The target is a RiboL-PSP-HEPN domain-containing protein from Alphaproteobacteria. Its binding site is mostly helical, with a surface rich in proline, alanine and valine alongside polar and charged residues.

Target sequence: MIAKSYILENLRNLDAAYKKADSAKHGLYFSKLAVLELCGWIEISMDDMVDRFSKRVLNNEDNLKYVTKDVIRKTSGFDYKQNFRMMIVKTAGICNCERIEDSIPPAVLVPFAAELGNLKSVRDRLAHTYVKGTTASIDAPSVTKARFEPIFVGLKAFDEKLRSIN

The binder is a 120-residue nanobody, starting as: QVQLVESGGGLVQAGGSLRLSCAASGSISDDIFLGWYRQAPGKQREVVATSFGDGYTFYADSVKGRFTISRDNDKNTVDLQMNNLKPEDTADYYCRAIYLDSSGDFADYWGQGTQVTVSS

Here is the predicted structure of the unmutated complex.
């Protein structure tokens, strides 16, 4: 199951803190934290989804170790095509991945994939901003909250489809 | 090559209403993520409202109950009705659309913006 209550509360609190911030610098901190909180939640949710699926359908201990070590631990991002889709292919197979994608409405799949890519680009820019010590433009926490909805709906749809595979 | 053009911005007194329109050069369908965002001077851009399909509409807490996002498939627009406007609603307002392009890639488009000023 994809849990959402804690991430929603965290994003709401960061958005409120941003609105009350006493400086542009503090507003930037809350904006960065919102991005990092959402990114962390996405990665944990993707890992948990794949882990739960694999533990339900696999019996061979070496194959379960493969999933933990070579799929979950070796995936260090959440881009749809490069990261998430490949986790699904490596655990459920390309045929099941195609069936899942065909069964998800484009109105769910398109914004899910797009927002994962957009958020990854934002996260990558945060690393460059810190290293260079420059002020980079970053969207307010309310934008990060808005990215949550299509990402959650997409993750939930994939989790439900995976749970129906035997 | 989708182009998004916002219109309907302007100066309005607090308590008043405005309707923003975003005209798209490509078809607006149920399969498109649509949104309105805003950026006040000296502030970061923030979400106002988003929509996809029939079942998913999001409003920022600061505008909930006052603003309504909607689609008009006949005019090929996404609109934002803004009621009971407050000075803190002053910003440049931007339209956004995300959809699957003809090459099978996801495409994310932004308009140029329209200015809304709410005077007290």
């Amino acid at each position: 199951m994809i849990a959402k209550s804690y991430i929603l509360e965290n994003l709401r609190n960061l958005d409120a803190a941003y609105k009350k911030a006493d400086s542009a610098k503090h507003g930037l901190y809350f904006s960065k934290l919102a991005v990092l909180e959402l990114c962390g939640w996405i990665e944990i949710s993707m890992d948990d989804m794949v882990d739960r699926f694999s533990k339900r359908v696999l019996n061979n201990e070496d194959n379960l170790k493969y999933v933990t070590k070579d799929v979950i631990r070796k995936t260090s991002g959440f881009d749809y095509k490069q990261n998430f889709r490949m986790m699904i292919v490596k655990t459920a197979g390309i045929c099941n991945c195609e069936r899942i994608e065909d069964s998800i409405p484009p109105a769910v799949l398109v914004p899910f994939a797009a927002e994962l890519g957009n958020l990854k680009s934002v996260r990558d820019r945060l690393a460059h901003t810190y290293v260079k010590g420059t002020t980079a433009s970053i969207d307010a926490p309310s934008v990060t909250k808005a990215r949550f909805e299509p990402i959650f709906v997409g993750l939930k749809a994939f989790d439900e489809k995976l749970r129906s595979i035997n | 090559q989708v182009q998004l053009v916002e219109s309907g911005g302007g100066l309005v007194q607090a308590g008043g209403s405005l309707r923003l329109s975003c005209a798209a050069s490509g078809s607006i369908s149920d399969d498109i993520f649509l949104g309105w965002y805003r950026q006040a001077p000296g502030k970061q851009r923030e979400v106002v409202a988003t929509s996809f399909g029939d079942g998913y509409t999001f409003y920022a807490d600061s505008v909930k109950g006052r603003f309504t996002i909607s689609r008009d498939n006949d005019k090929n627009t996404v609109d934002l009705q803004m009621n009971n406007l407050k000075p803190e609603d002053t910003a440049d307002y931007y339209c956004r659309a995300i959809y699957l392009d003809s090459s099978g890639d996801f495409a994310d488009y932004w308009g140029q913006g329209t200015q809304v000023t709410v005077s007290s």

All structures and outcomes here come from computation, not experiment. Numbering runs sequentially along each chain rather than by an antibody scheme. Each mutant edits the current lead, the best binder so far, which is initially the starting design.

## Mutant 1

Problem: In CDR3, F106 rests against target L109, V110 and A113, while D108 hydrogen-bonds to target N118. Is F106W with D108V bad news for binding?

Solution: Yes, predicted binding suffers greatly. The mutant cannot be placed reliably, and neither edit can be blamed alone.

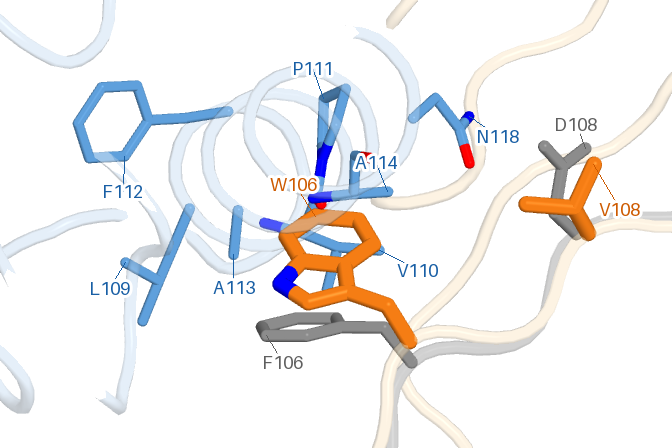
F106W and D108V overlaid on the earlier pose near target V110, A113 and N118, with old side chains gray, new ones orange and target residues blue. These views use one predicted model apiece and draw its polar contacts as dashes; the discussion ignores those that don't recur across predictions.

## Mutant 2

Problem: L100M changes a CDR3 residue that grazes target V110, and D108P replaces the partner of target N118. Is binding diminished?

Solution: Yes, it is predicted to fall sharply, with no dependable pose. Proline may distort the loop besides removing a hydrogen bond, though L100M could contribute.

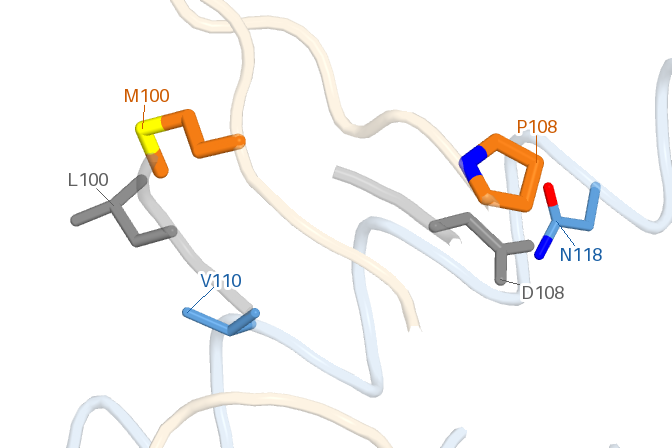
L100M and D108P beside target V110 and N118.

## Mutant 3

Problem: F33 in CDR1 contacts target P111 and P150, and Y56 in CDR2 contacts target V153. F33V with Y56L: keep or toss?

Solution: Toss; modelled binding worsens. The new contacts are uncertain, but smaller, branched side chains may cover this nonpolar surface less well than rings.

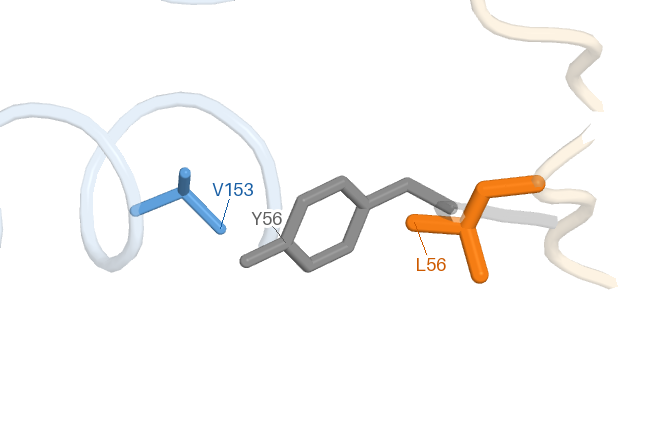
Y56L overlaid on the earlier pose beside target V153.

## Mutant 4

Problem: D108G alone removes the CDR3 side chain that hydrogen-bonds to target N118. Improvement or regression?

Solution: A large predicted regression, leaving the pose unresolved. The lost hydrogen bond may matter, as may glycine's extra flexibility.

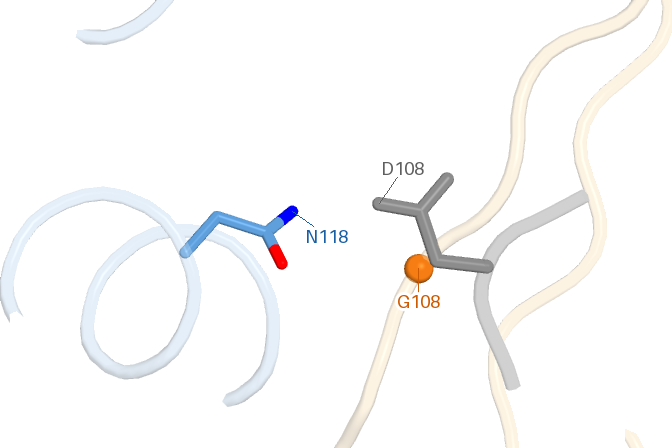
D108G beside target N118.

## Mutant 5

Problem: F33M swaps the CDR1 ring lying against target P111 and P150 for a flexible, nonpolar chain. Does binding suffer?

Solution: Yes, severely in the prediction, and no clear pose emerges. Aromatic faces stack well on prolines, so hydrophobicity alone is probably insufficient here.

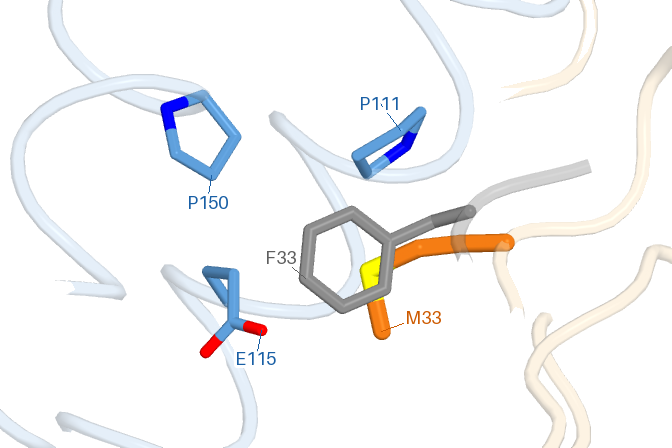
F33M near target P111, E115 and P150.

## Mutant 6

Problem: I98 in CDR3 sits against target A114. Is binding diminished in the I98E mutant?

Solution: Yes, computed binding is greatly diminished. No trustworthy pose shows why, but glutamate would bring charge onto a nonpolar patch, near the target's similarly negative E115.

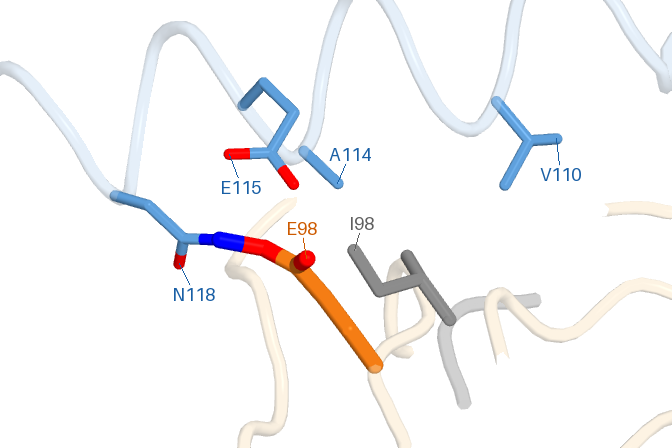
I98E near target V110, A114, E115 and N118.

## Mutant 7

Problem: Y56G strips the CDR2 ring from target V153, and D108S shortens the CDR3 partner of target N118. Keep or toss?

Solution: Toss; predicted binding is far worse and the placement uncertain. Packing and a hydrogen bond may both be lost, but their effects cannot be separated.

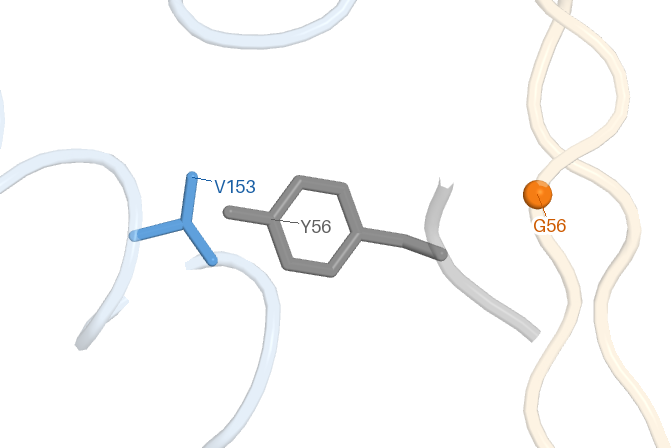
Y56G overlaid on the earlier pose beside target V153.

## Mutant 8

Problem: D31 in CDR1 touches target P106, while F52 in CDR2 spans target P111, P150 and V153. Is D31W with F52A an improvement or a regression?

Solution: A predicted regression, without a settled pose. Alanine probably cannot bridge that nonpolar patch, although the bulky tryptophan may share the blame.

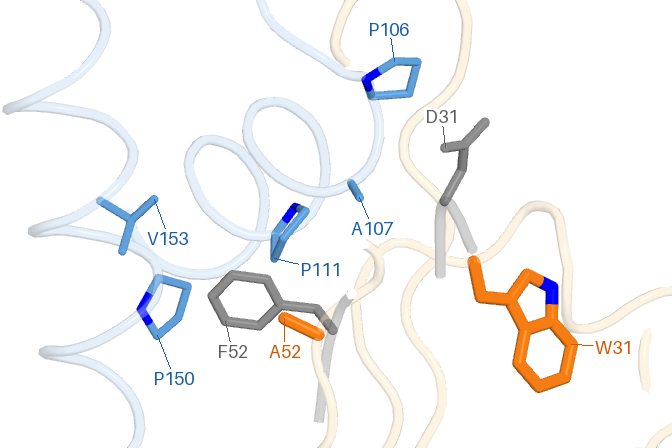
D31W and F52A overlaid on the earlier pose near target P106, P111, P150 and V153.

## Mutant 9

Problem: G53 in CDR2 only brushes target A107. Is G53S bad news for binding?

Solution: Yes, binding is expected to suffer. Serine adds a small polar group, but there are no reliable contacts to explain the result.

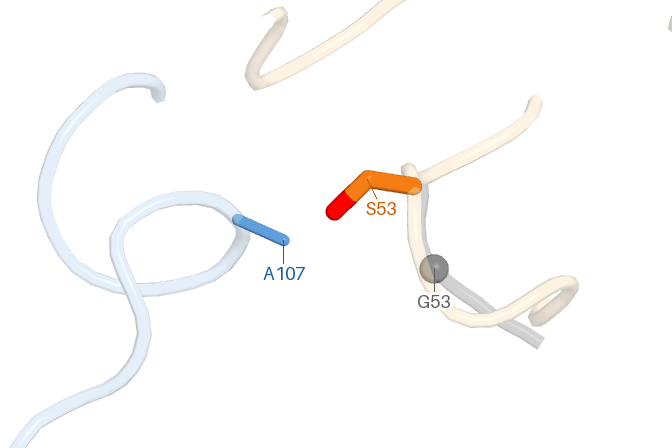
G53S overlaid on the earlier pose beside target A107.

## Mutant 10

Problem: Y56T puts a short, branched residue where the CDR2 tyrosine meets target V153. Is binding diminished?

Solution: Yes, modelled binding is diminished. The pose is uncertain, but threonine may lack the ring's reach.

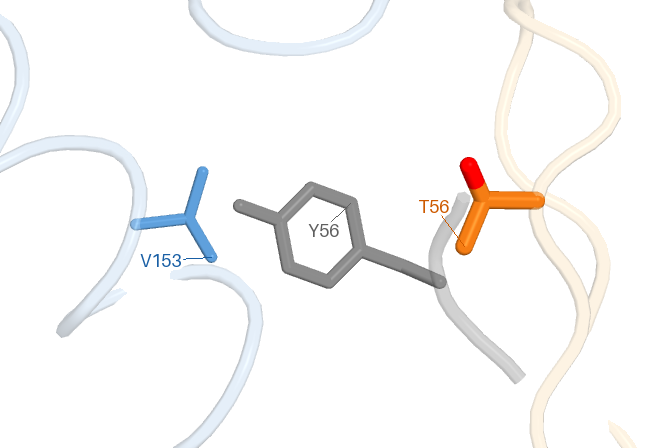
Y56T beside target V153.

## Mutant 11

Problem: G53Y adds a large aromatic side chain at the CDR2 position that skims target A107. Keep or toss?

Solution: Keep; predicted binding improves greatly, making this the current lead. Y53 lies against target P105 and V108, probably covering nonpolar surface that neither glycine nor serine can reach. Binder D31 gains contact with target A107, and binder L100 with target V110. Binder Q44 loses its packing against target D139, as does binder Y56 against target V153.

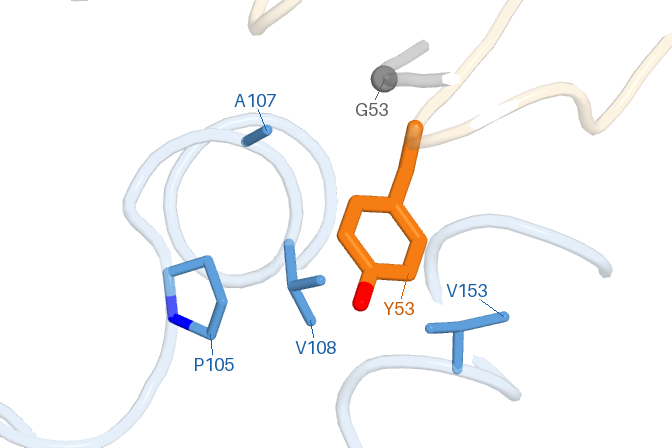
G53Y with target P105, A107, V108 and V153.

## Mutant 12

Problem: I32 in CDR1 has no consistent contact with the target. Is I32G an improvement or a regression?

Solution: A predicted improvement, so I32G joins G53Y in the current lead. G32 makes no steady contact either, so contacts do not explain the gain. Glycine might let the loop settle more comfortably.

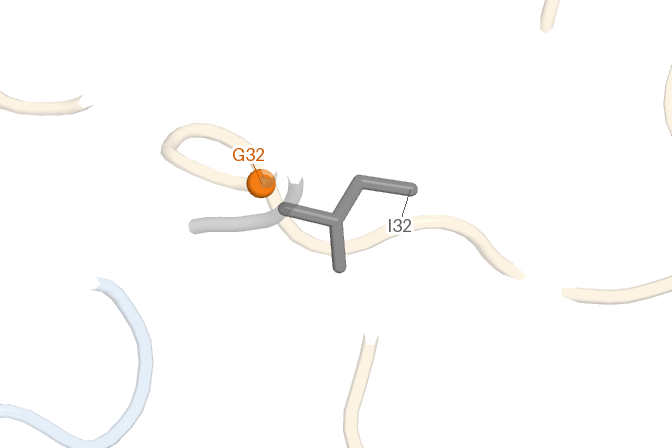
I32G, with no target residue close enough to draw.

## Mutant 13

Problem: I98 in CDR3 now nestles among target V110, P111, A114 and E115. Does I98F hurt binding?

Solution: Yes, computed binding suffers badly, and no convincing pose is found. The larger, rigid ring may not fit among its present neighbours.

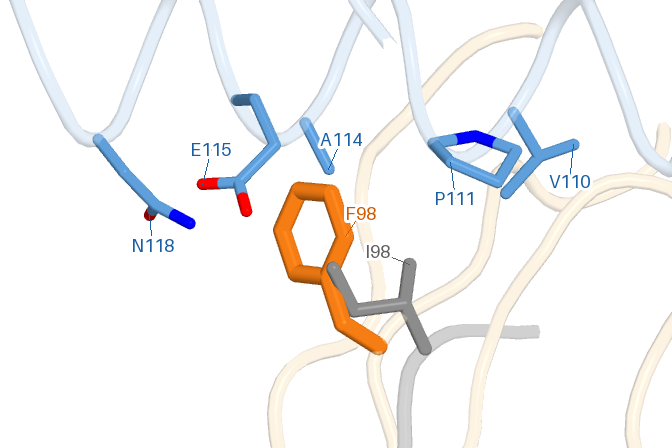
I98F overlaid on the earlier pose near target V110, P111, A114 and E115.

## Mutant 14

Problem: F33S replaces the CDR1 ring on target P111 and P150 with a small polar group. Is binding diminished?

Solution: Yes, the predicted loss is large, and the placement unclear. As with valine and methionine, the missing aromatic face is a plausible cause.

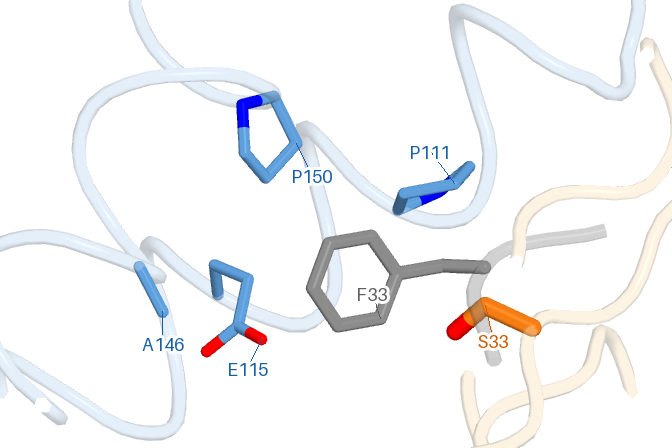
F33S near target P111, E115, A146 and P150.

## Mutant 15

Problem: D31 in CDR1 now lightly touches target A107, and I98 in CDR3 contacts target V110, P111, A114 and E115. D31Y with I98F: keep or toss?

Solution: Toss; modelled binding is much worse, with no reliable pose. I98F could account for this by itself, and D31Y does not rescue it.

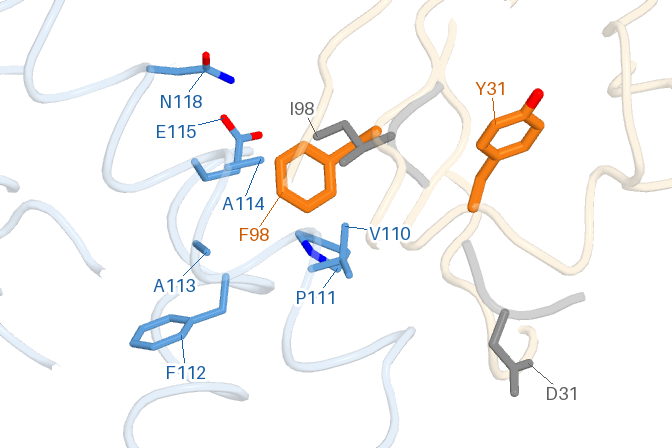
D31Y and I98F overlaid on the earlier pose with target V110, P111, A114 and E115.

## Mutant 16

Problem: Within CDR3, I98 contacts target V110, P111, A114 and E115, while F106 contacts target V110, A113 and A114. Is I98F with F106A an improvement or a regression?

Solution: A predicted improvement, and both edits enter the current lead. F98 meets target P111, A114 and E115, while A106 meets target A114 and G117. Since I98F alone is unfavorable, shrinking residue 106 probably makes room for the new ring. F106A is never tested alone.

Elsewhere, binder D31 regains target P106, and binder Q44 gains hydrogen bonds to target Y18 and the backbone of target L28. Binder F33 loses target P111, and binder F58 loses target K145 and A146.

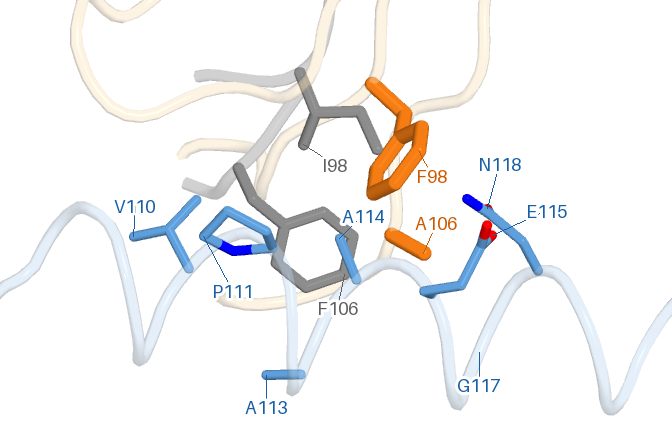
I98F and F106A near target P111, A114, E115 and G117.

## What this target wants

The best design carries I32G, G53Y, I98F and F106A. It is predicted to bind far better than the start, with a confidently modelled interface.

Final sequence: QVQLVESGGGLVQAGGSLRLSCAASGSISDDGFLGWYRQAPGKQREVVATSFYDGYTFYADSVKGRFTISRDNDKNTVDLQMNNLKPEDTADYYCRAFYLDSSGDAADYWGQGTQVTVSS

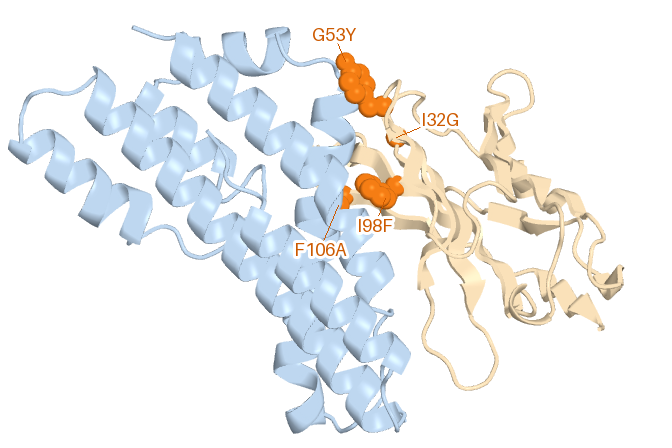
The final complex, with the target pale blue, the binder pale orange and side chains that differ from the start as orange spheres.

The predictions favor aromatic rings over the target's prolines and small nonpolar residues. Binder F33 covers target P150, binder F52 spans target P111, P150 and V153, binder Y53 reaches target P105, A107 and V108, and binder Y56 again touches target V153. In CDR3, phenylalanine at 98 is favored when paired with alanine at 106. Glycine is preferred to isoleucine at binder position 32.

Polar contacts surround this patch. Aspartate is favored at binder position 108, beside target N118, although the final model shows packing there rather than a hydrogen bond. Binder R45, R96 and D105 form salt bridges with target D139, E115 and K81 respectively, and the binder's framework residues Y37, Q44 and V47 add further contacts. No edit tests those six positions.

The predictions argue against removing the rings at binder positions 33 and 56, and less certainly at 52. They also disfavor replacing D108, placing serine at 53 or glutamate at 98, and having phenylalanine at both 98 and 106.